# Nanobody substitutions against a Clostridium tetratricopeptide repeat protein

Target, a tetratricopeptide repeat protein from Clostridium: MKNALEIDSKHFRILFNMGVFNKKLGNLDLAEEYYKKSIEENPYYPYSYLNYAVMYRAKEDYKRAIEIINKGIEENEDEGFLYYNRACFYVAINELDLALEDVLKSIELNDFFEDYMKKDEELDGIRNLEKYKKMF

Starting nanobody, numbered sequentially along the chain: EVQLVESGGGLVQPGGSLRLSCAASGGTYSDNFFGWFRQAPGKEREFVAAIDTDGGSTAYADSVKGRFTISADNSKNTAYLQMNSLKPEDTAVYYCAKADPLGFTDWGQGTLVTVSS

Computed backbone of the complex, before any changes:
């Protein structure tokens, strides 16, 4: 069992990274606890929501992953990678129109995602949509 | 690609001290977070200590608190683990790792610490 933070600082970054380390070590319950604490300390740190949601994606619990990302978006509305990752979750549950909307939002926020999504096999499910073909 | 090289292990008597180093090279880091881990024979790898070099915040496993101190030298992209009052149960291969928001570096080969007696 991995030990909790003992230090005099409750810095949200160290809480977040303890989540990352515990996930890598296979201590998934403890990793989740650290991500939640990081969010409590700083709800405006989008990486906490992403890494937390990805844990549920790994369990193929996409409904829960989307719920976590939705909360992250609520607090970080201008962070393109949150929409990009929600699009990937939407593809996984065959919500292809919603996935395309999220891809477009991510590109609007950061045009880096346009070239990135064209190469990303995880998003292949949206490429036959009529709206996708008209735009790309 | 980032490479991590651990060094400073060796054989030491109970009550002794060692200082481990973790030198990072290659690649570009956006996160200044180092972690030390260890794996004793037949056991799972466990957390030892971590430092966020941007603010100096640290964390320690209960089993090493008061005996181990993690520090960093950002100019050398190196983290250190000062291990004092060593006990036979500290015998393990010690690994370092860095984290960033999107990933975790793979483990290196590690450095062996043996506390005999």
């Amino acid at each position: 069992m991995k030990n909790a933070l003992e230090i005099d600082s409750k810095h949200f970054r160290i809480l977040f990274n303890m989540g990352v380390f515990n996930k890598k070590l296979g201590n998934l319950d403890l990793a989740e606890e650290y991500y939640k604490k990081s969010i409590e300390e700083n709800p405006y740190y989008p990486y906490s929501y992403l890494n937390y949601a990805v844990m549920y994606r790994a369990k193929e619990d996409y409904k829960r992953a989307i719920e976590i990302i939705n909360k992250g978006i609520e607090e970080n509305e201008d962070e393109g990678f949150l929409y990009y990752n929600r699009a990937c979750f939407y593809v996984a549950i065959n919500e292809l129109d919603l996935a395309l909307e999220d891809v477009l939002k991510s590109i609007e926020l950061n045009d880096f995602f346009e070239d990135y999504m064209k190469k990303d096999e995880e998003l292949d499910g949206i490429r036959n949509l009529e709206k996708y073909k008209k735009m790309f | 690609e980032v490479q991590l090289v651990e060094s400073g292990g060796g054989l030491v008597q109970p009550g002794g001290s060692l200082r481990l180093s973790c030198a990072a090279s290659g690649g570009t880091y956006s996160d200044n977070f180092f972690g030390w881990f260890r794996q004793a024979p037949g056991k799972e790898r466990e957390f030892v200590a971590a430092i966020d070099t941007d603010g100096g915040s640290t964390a320690y496993a209960d089993s090493v608190k008061g005996r181990f101190t993690i520090s960093a030298d950002n100019s050398k992209n190196t983290a250190y683990l000062q291990m004092n009052s060593l006990k036979p149960e500290d015998t393990a291969v010690y690994y370092c790792a860095k984290a960033d928001p999107l990933g975790f570096t793979d483990w290196g080969q590690g450095t062996l610490v043996t506390v005999s007696s």

All structures and binding effects described here are computed predictions, not measurements.

## 1. G35R

Binder Gly35, in CDR1, only grazes target Phe21. Arginine here is predicted to diminish binding sharply, so the starting nanobody remains the template, the best design so far. No reliable pose emerges; a long, charged side chain probably fits poorly where glycine meets an aromatic ring.

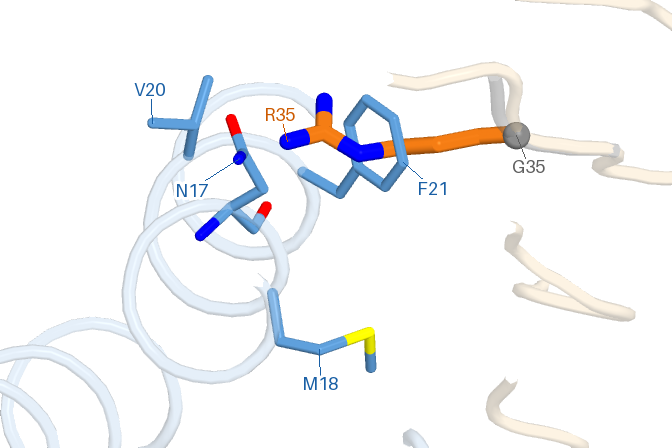
G35R overlaid on the template's pose near target Asn17, Met18, Val20 and Phe21, with the old residue gray, the new orange and the target blue. Each close-up shows one of several predicted models, with close polar atoms joined by dashes; only those that persist from model to model count as bonds in the text.

## 2. F34M

The neighbouring CDR1 residue, Phe34, also makes only marginal contact with target Phe21. With methionine, predicted affinity decreases, and the template stands. The candidate cannot be placed with confidence. Phe34 may support the nanobody's own structure, since its target contacts explain little.

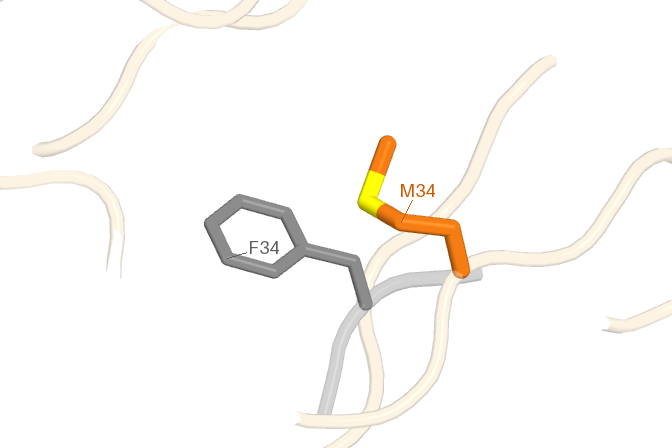
F34M, with no target residue close enough to be drawn.

## 3. D52S, S57Q, L102H

In CDR2, Asp52 forms a salt bridge with target Arg13, and Ser57 skims target His11 and Ile14. In CDR3, Leu102 rests on target Tyr47. The three substitutions are predicted to be strongly deleterious and are dropped. The resulting pose is uncertain. Removing a charge pair and making a hydrophobic contact more polar could both contribute.

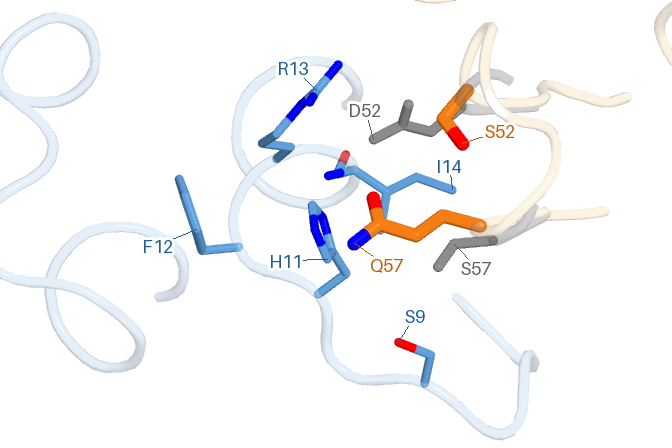
S57Q and D52S overlaid on the template's pose, near target His11, Arg13 and Ile14.

## 4. F33L

Phe33 of CDR1 lies against target Ile14, Asn17 and Phe21. Leucine is predicted to diminish binding, so phenylalanine stays. No dependable complex is obtained, but a branched side chain may be a poor stand-in for a flat ring on this helix.

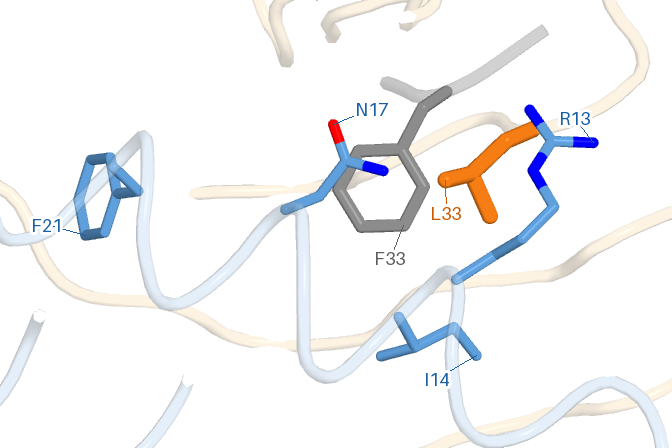
F33L beside target Arg13, Ile14, Asn17 and Phe21.

## 5. A99I

Ala99 of CDR3 sets its methyl group against target Phe21. Predicted affinity decreases with isoleucine, leaving the template unchanged. The new contacts cannot be assigned reliably; space beside the ring may be limited.

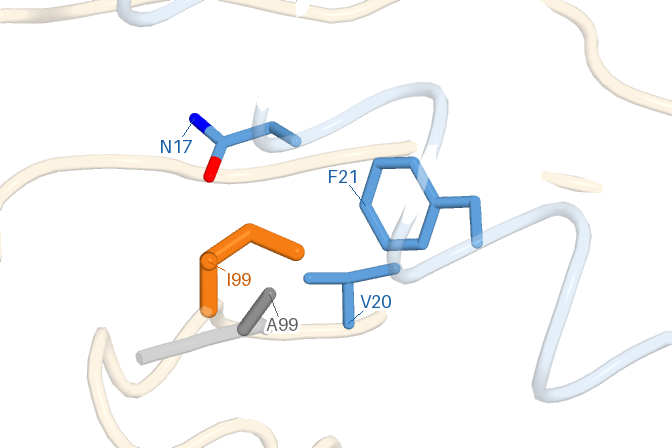
A99I near target Asn17, Val20 and Phe21.

## 6. S57Y

Binder Ser57 scarcely reaches target His11 and Ile14. Tyrosine is predicted to boost binding, and this candidate becomes the template.

Tyr57 now rests against His11, a target loop residue, suggesting that the ring spans a gap serine cannot. Binder Asp52 also meets His11, and binder Phe47 and Ala59 reach target Ile7, although binder Asp31 loses its salt bridge to target Arg13.

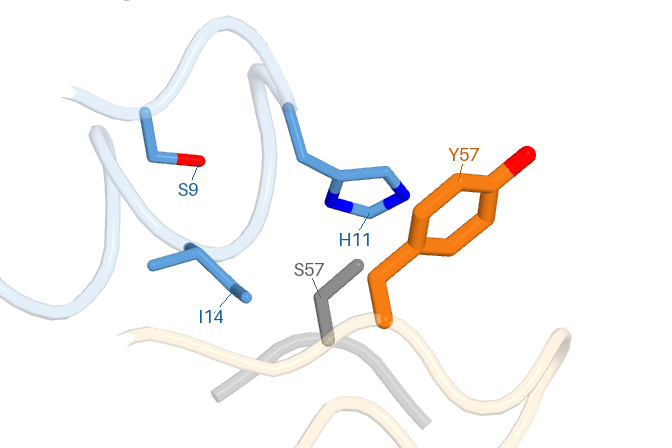
S57Y beside target Ser9, His11 and Ile14.

## 7. F33Y

In the new template, binder Phe33 contacts target Asn17 and Phe21. Adding a hydroxyl to its ring is predicted to be highly deleterious, and the substitution is discarded. No trustworthy pose results. The hydroxyl might crowd the helix or be buried without a hydrogen-bond partner.

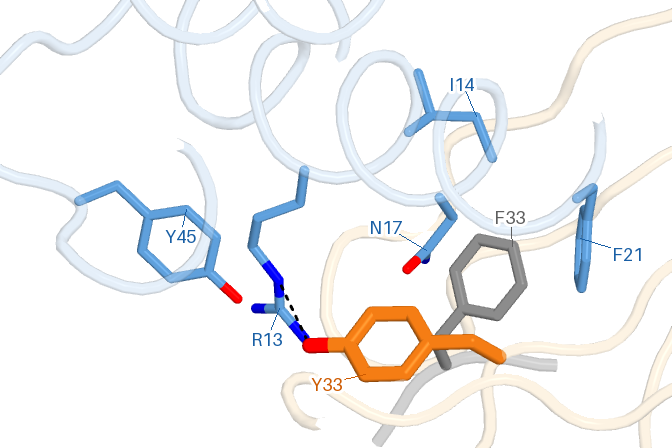
F33Y among target Ile14, Asn17, Phe21 and Tyr45.

## 8. L102F

Leu102 of CDR3 leans on target Tyr47. With phenylalanine, predicted affinity increases, and L102F joins S57Y in the template.

Phe102 keeps the Tyr47 contact and extends to target Leu50 and Phe81. The broader ring probably covers more of this hydrophobic helical patch, and no changes elsewhere in the interface accompany it.

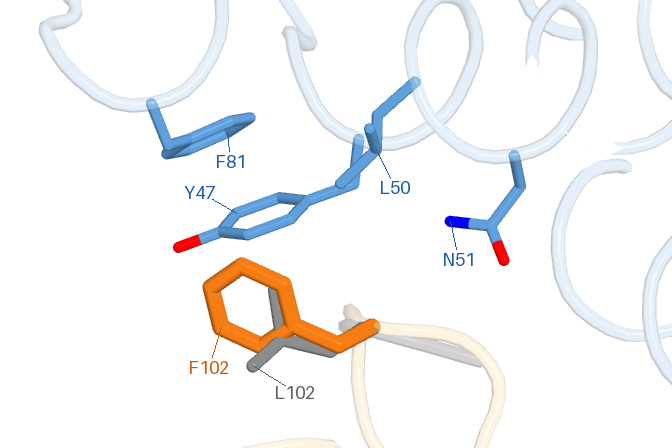
L102F with target Tyr47, Leu50, Asn51 and Phe81.

## 9. D52A, D100M, G103D

Binder Asp52 contacts target His11 and Ile14 and pairs with Arg13. In CDR3, Asp100 brushes target Phe16, while Gly103 lightly touches target Val20, Lys24 and Asn51. Predicted affinity decreases steeply, and none of the three is kept.

Without a reliable pose, the cause stays open. Alanine removes a charged partner for Arg13, and aspartate may demand room that Gly103 does not need.

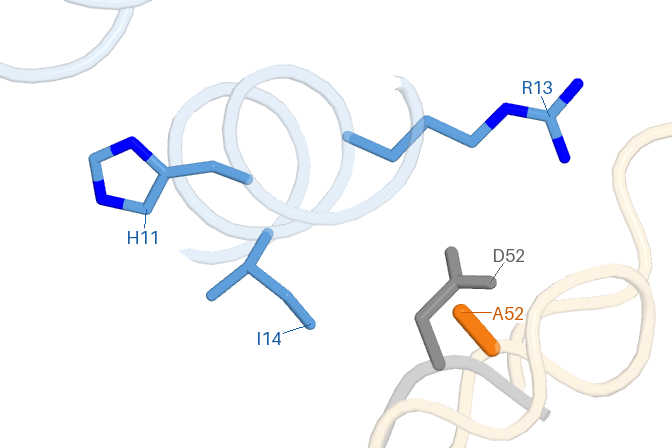
D52A near target His11, Arg13 and Ile14.

## 10. A59I, F102M, T105V

Ala59 of CDR2 contacts target Ile7 and Ile14. In CDR3, Phe102 covers target Tyr47, Leu50 and Phe81, and Thr105 meets target Phe21 and Lys24. The combination is predicted to be deleterious, so the template holds.

Ile59 trades Ile7 for target Met18, Met102 no longer reaches Phe81, and Val105 keeps threonine's partners. Binder Phe47 also leaves Ile7. Reduced coverage of Phe81 and Ile7 is a plausible cost, though no substitution is isolated.

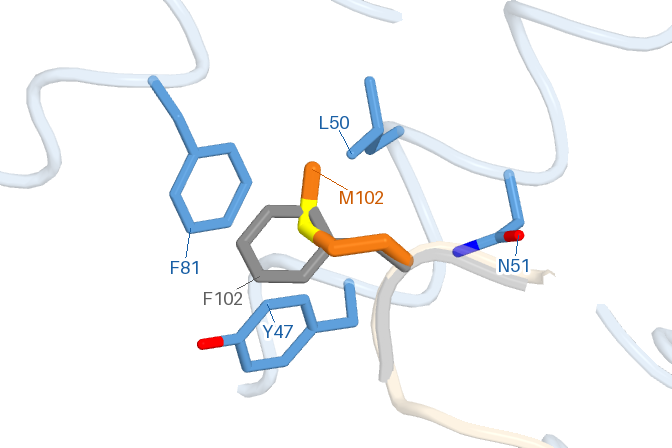
F102M with target Tyr47, Leu50, Asn51 and Phe81.

## 11. Y57F, T58A, F102W

Binder Tyr57 rests on target His11, its neighbour Thr58 grazes target Ile14, and Phe102 occupies the patch around target Tyr47. Together these substitutions are predicted to diminish binding and are set aside.

Both new rings keep their predecessors' partners, and Ala58 remains peripheral, so the local contacts explain little. Binder Asp52 gains a hydrogen bond to His11, but binder Asp62 approaches target Glu6, where like charges may repel.

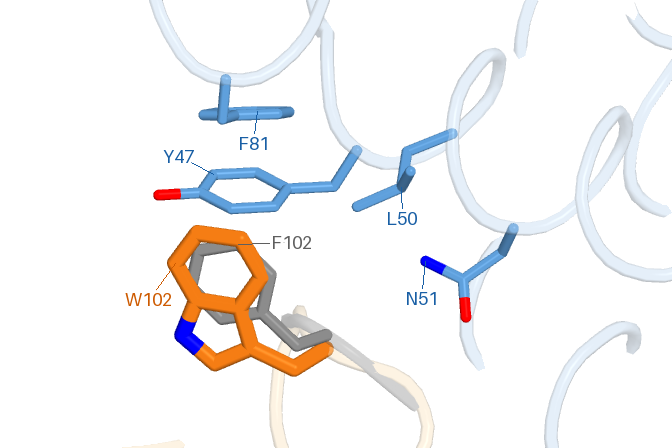
F102W with target Tyr47, Leu50, Asn51 and Phe81.

## 12. D54W

Asp54 of CDR2 forms a salt bridge with target Arg13. Tryptophan brings a large decrease in predicted affinity, and the template is retained.

Trp54 lies against Arg13 and makes a backbone hydrogen bond to target Lys10, while binder Asp31 regains its bridge to Arg13. These gains apparently fail to offset the lost Asp54 charge pair and the withdrawal of binder Asp52 from target His11 and Ile14.

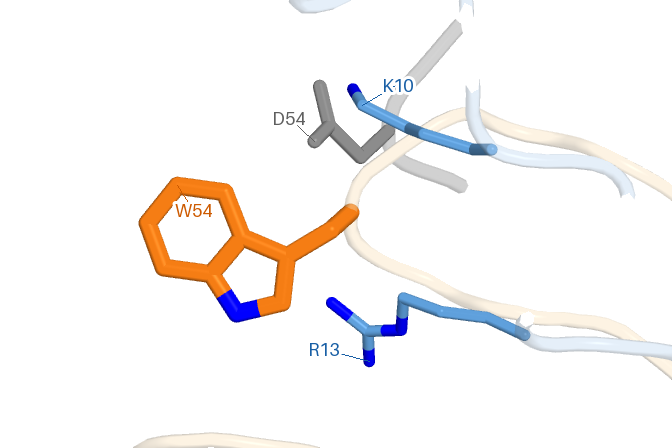
D54W beside target Lys10 and Arg13.

## 13. F33A, D54W, T105V

Binder Phe33 contacts target Asn17 and Phe21, Asp54 pairs with target Arg13, and Thr105 touches target Phe21 and Lys24. This set is predicted to be beneficial, and all three substitutions enter the template.

Ala33 and Val105 keep the same partners, and Trp54 lies along Arg13, which loses its salt bridges to binder positions 52 and 54. Binder Ala50, Tyr57 and Ala59 gain contacts with target Phe21, Ile14 and Met18, respectively.

Because D54W alone is predicted to be strongly deleterious, the gain seems to require one or both of its companions. Perhaps alanine, much smaller than leucine or tyrosine, lets the target helix settle closer at position 33.

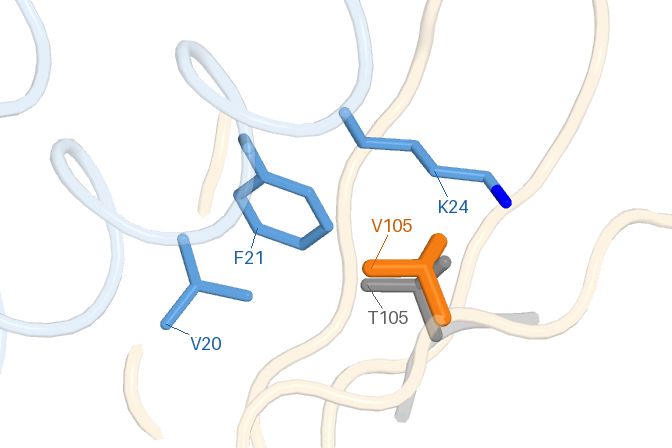
T105V near target Val20, Phe21 and Lys24.

## 14. A99I

Binder Ala99 still touches target Phe21, now in a template carrying Ala33. Here isoleucine is predicted to diminish binding greatly, and alanine stays.

Ile99 reaches target Asn17 and Val20 as well as Phe21, but binder Ala33 and Val105 both lose contact with that ring. The extra bulk likely props the surfaces apart, consistent with candidate 5.

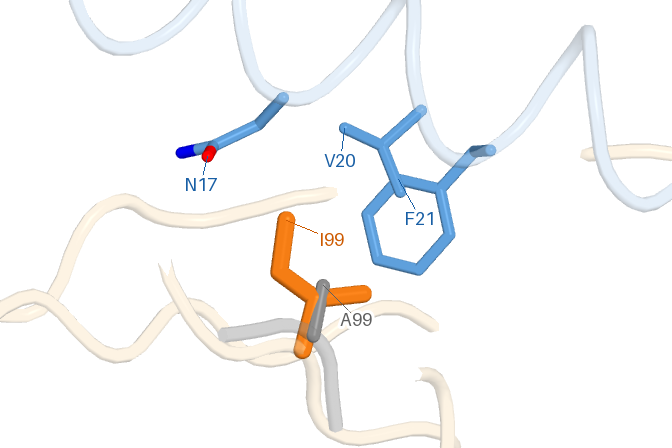
A99I beside target Asn17, Val20 and Phe21.

## 15. W54E, T58I, A59F

Within CDR2, Trp54 lies on target Arg13, Thr58 skims target Ser9 and Ile14, and Ala59 contacts target Ile7 and Met18. Predicted affinity decreases, and the candidate is not adopted.

The nanobody shifts, with Glu54 and Asp52 both forming salt bridges to Arg13. Ile58 has no persistent partner, and Phe59 meets target Ile14, Met18 and Tyr34. Its bulk may drive the movement, in which binder Ala33 leaves target Phe21.

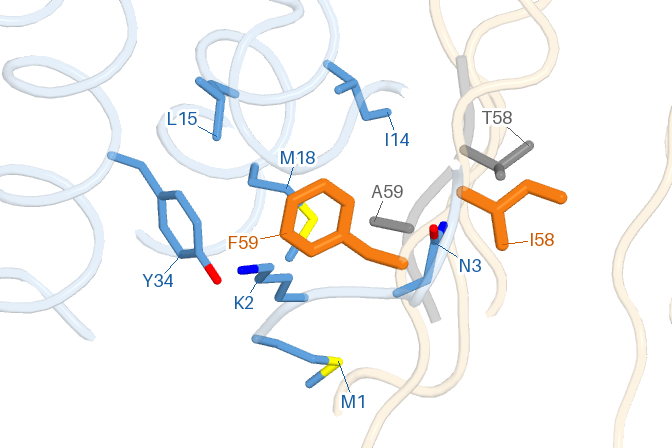
A59F and T58I near target Ile14, Leu15, Met18 and Tyr34.

## 16. G35Y, Y57I, V105I

Binder Gly35 just reaches target Phe21, Tyr57 covers target His11 and Ile14, and Val105 meets target Phe21 and Lys24. The substitutions are predicted to be severely deleterious, leaving the template as it is.

Tyr35 hydrogen-bonds to target Asn17 and presses on Met18 and Phe21. Ile57 keeps tyrosine's partners, and Ile105 adds target Val20. The pose moves, however, and binder Ala33 and Ala50 lose Phe21. Crowding at position 35 would fit both this result and candidate 1.

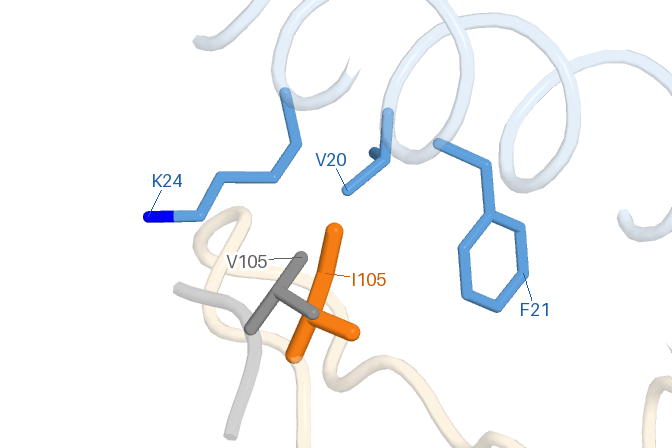
V105I near target Val20, Phe21 and Lys24.

## The final design and what the target favors

Candidate 13 is the best overall. It carries F33A, D54W, S57Y, L102F and T105V, and its predicted affinity is far above that of the starting nanobody, with a confidently modelled interface.

Final sequence: EVQLVESGGGLVQPGGSLRLSCAASGGTYSDNAFGWFRQAPGKEREFVAAIDTWGGYTAYADSVKGRFTISADNSKNTAYLQMNSLKPEDTAVYYCAKADPFGFVDWGQGTLVTVSS

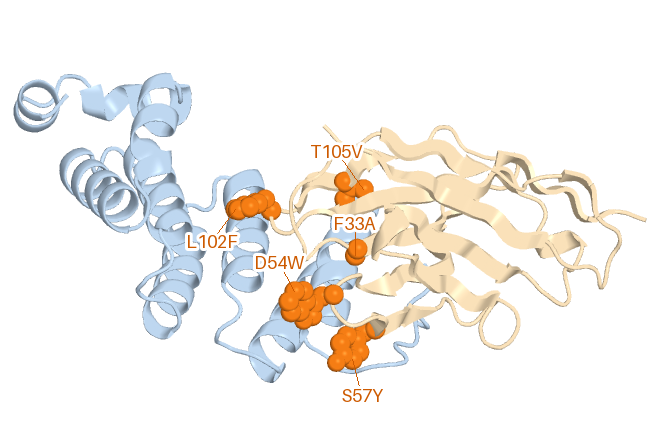
The final complex, with the target pale blue, the binder pale orange and side chains that differ from the start as orange spheres.

The predictions favor a close, nonpolar fit around target Phe21, supplied by binder Ala33, Ala50, Ala99, Val105 and Phe37. Framework residues Phe47, Trp107 and Arg45 extend it to target Met18, Lys24 and Leu25, respectively.

Two aromatic residues have support from single substitutions: Tyr57 against target His11, and Phe102 against target Tyr47, Leu50 and Phe81. Flanking Phe102, binder Pro101 and Gly103 make backbone hydrogen bonds to target Asn51. Target Arg13 pairs with binder Asp31 and lies against Asp52 and Trp54, though Trp54, Ala33 and Val105 are supported only as a set.

The predictions argue against bulk at binder positions 35 and 99, leucine or tyrosine at 33, and methionine at 34. They favor preserving the snug fit around target Phe21 over gaining salt bridges to Arg13 at its expense.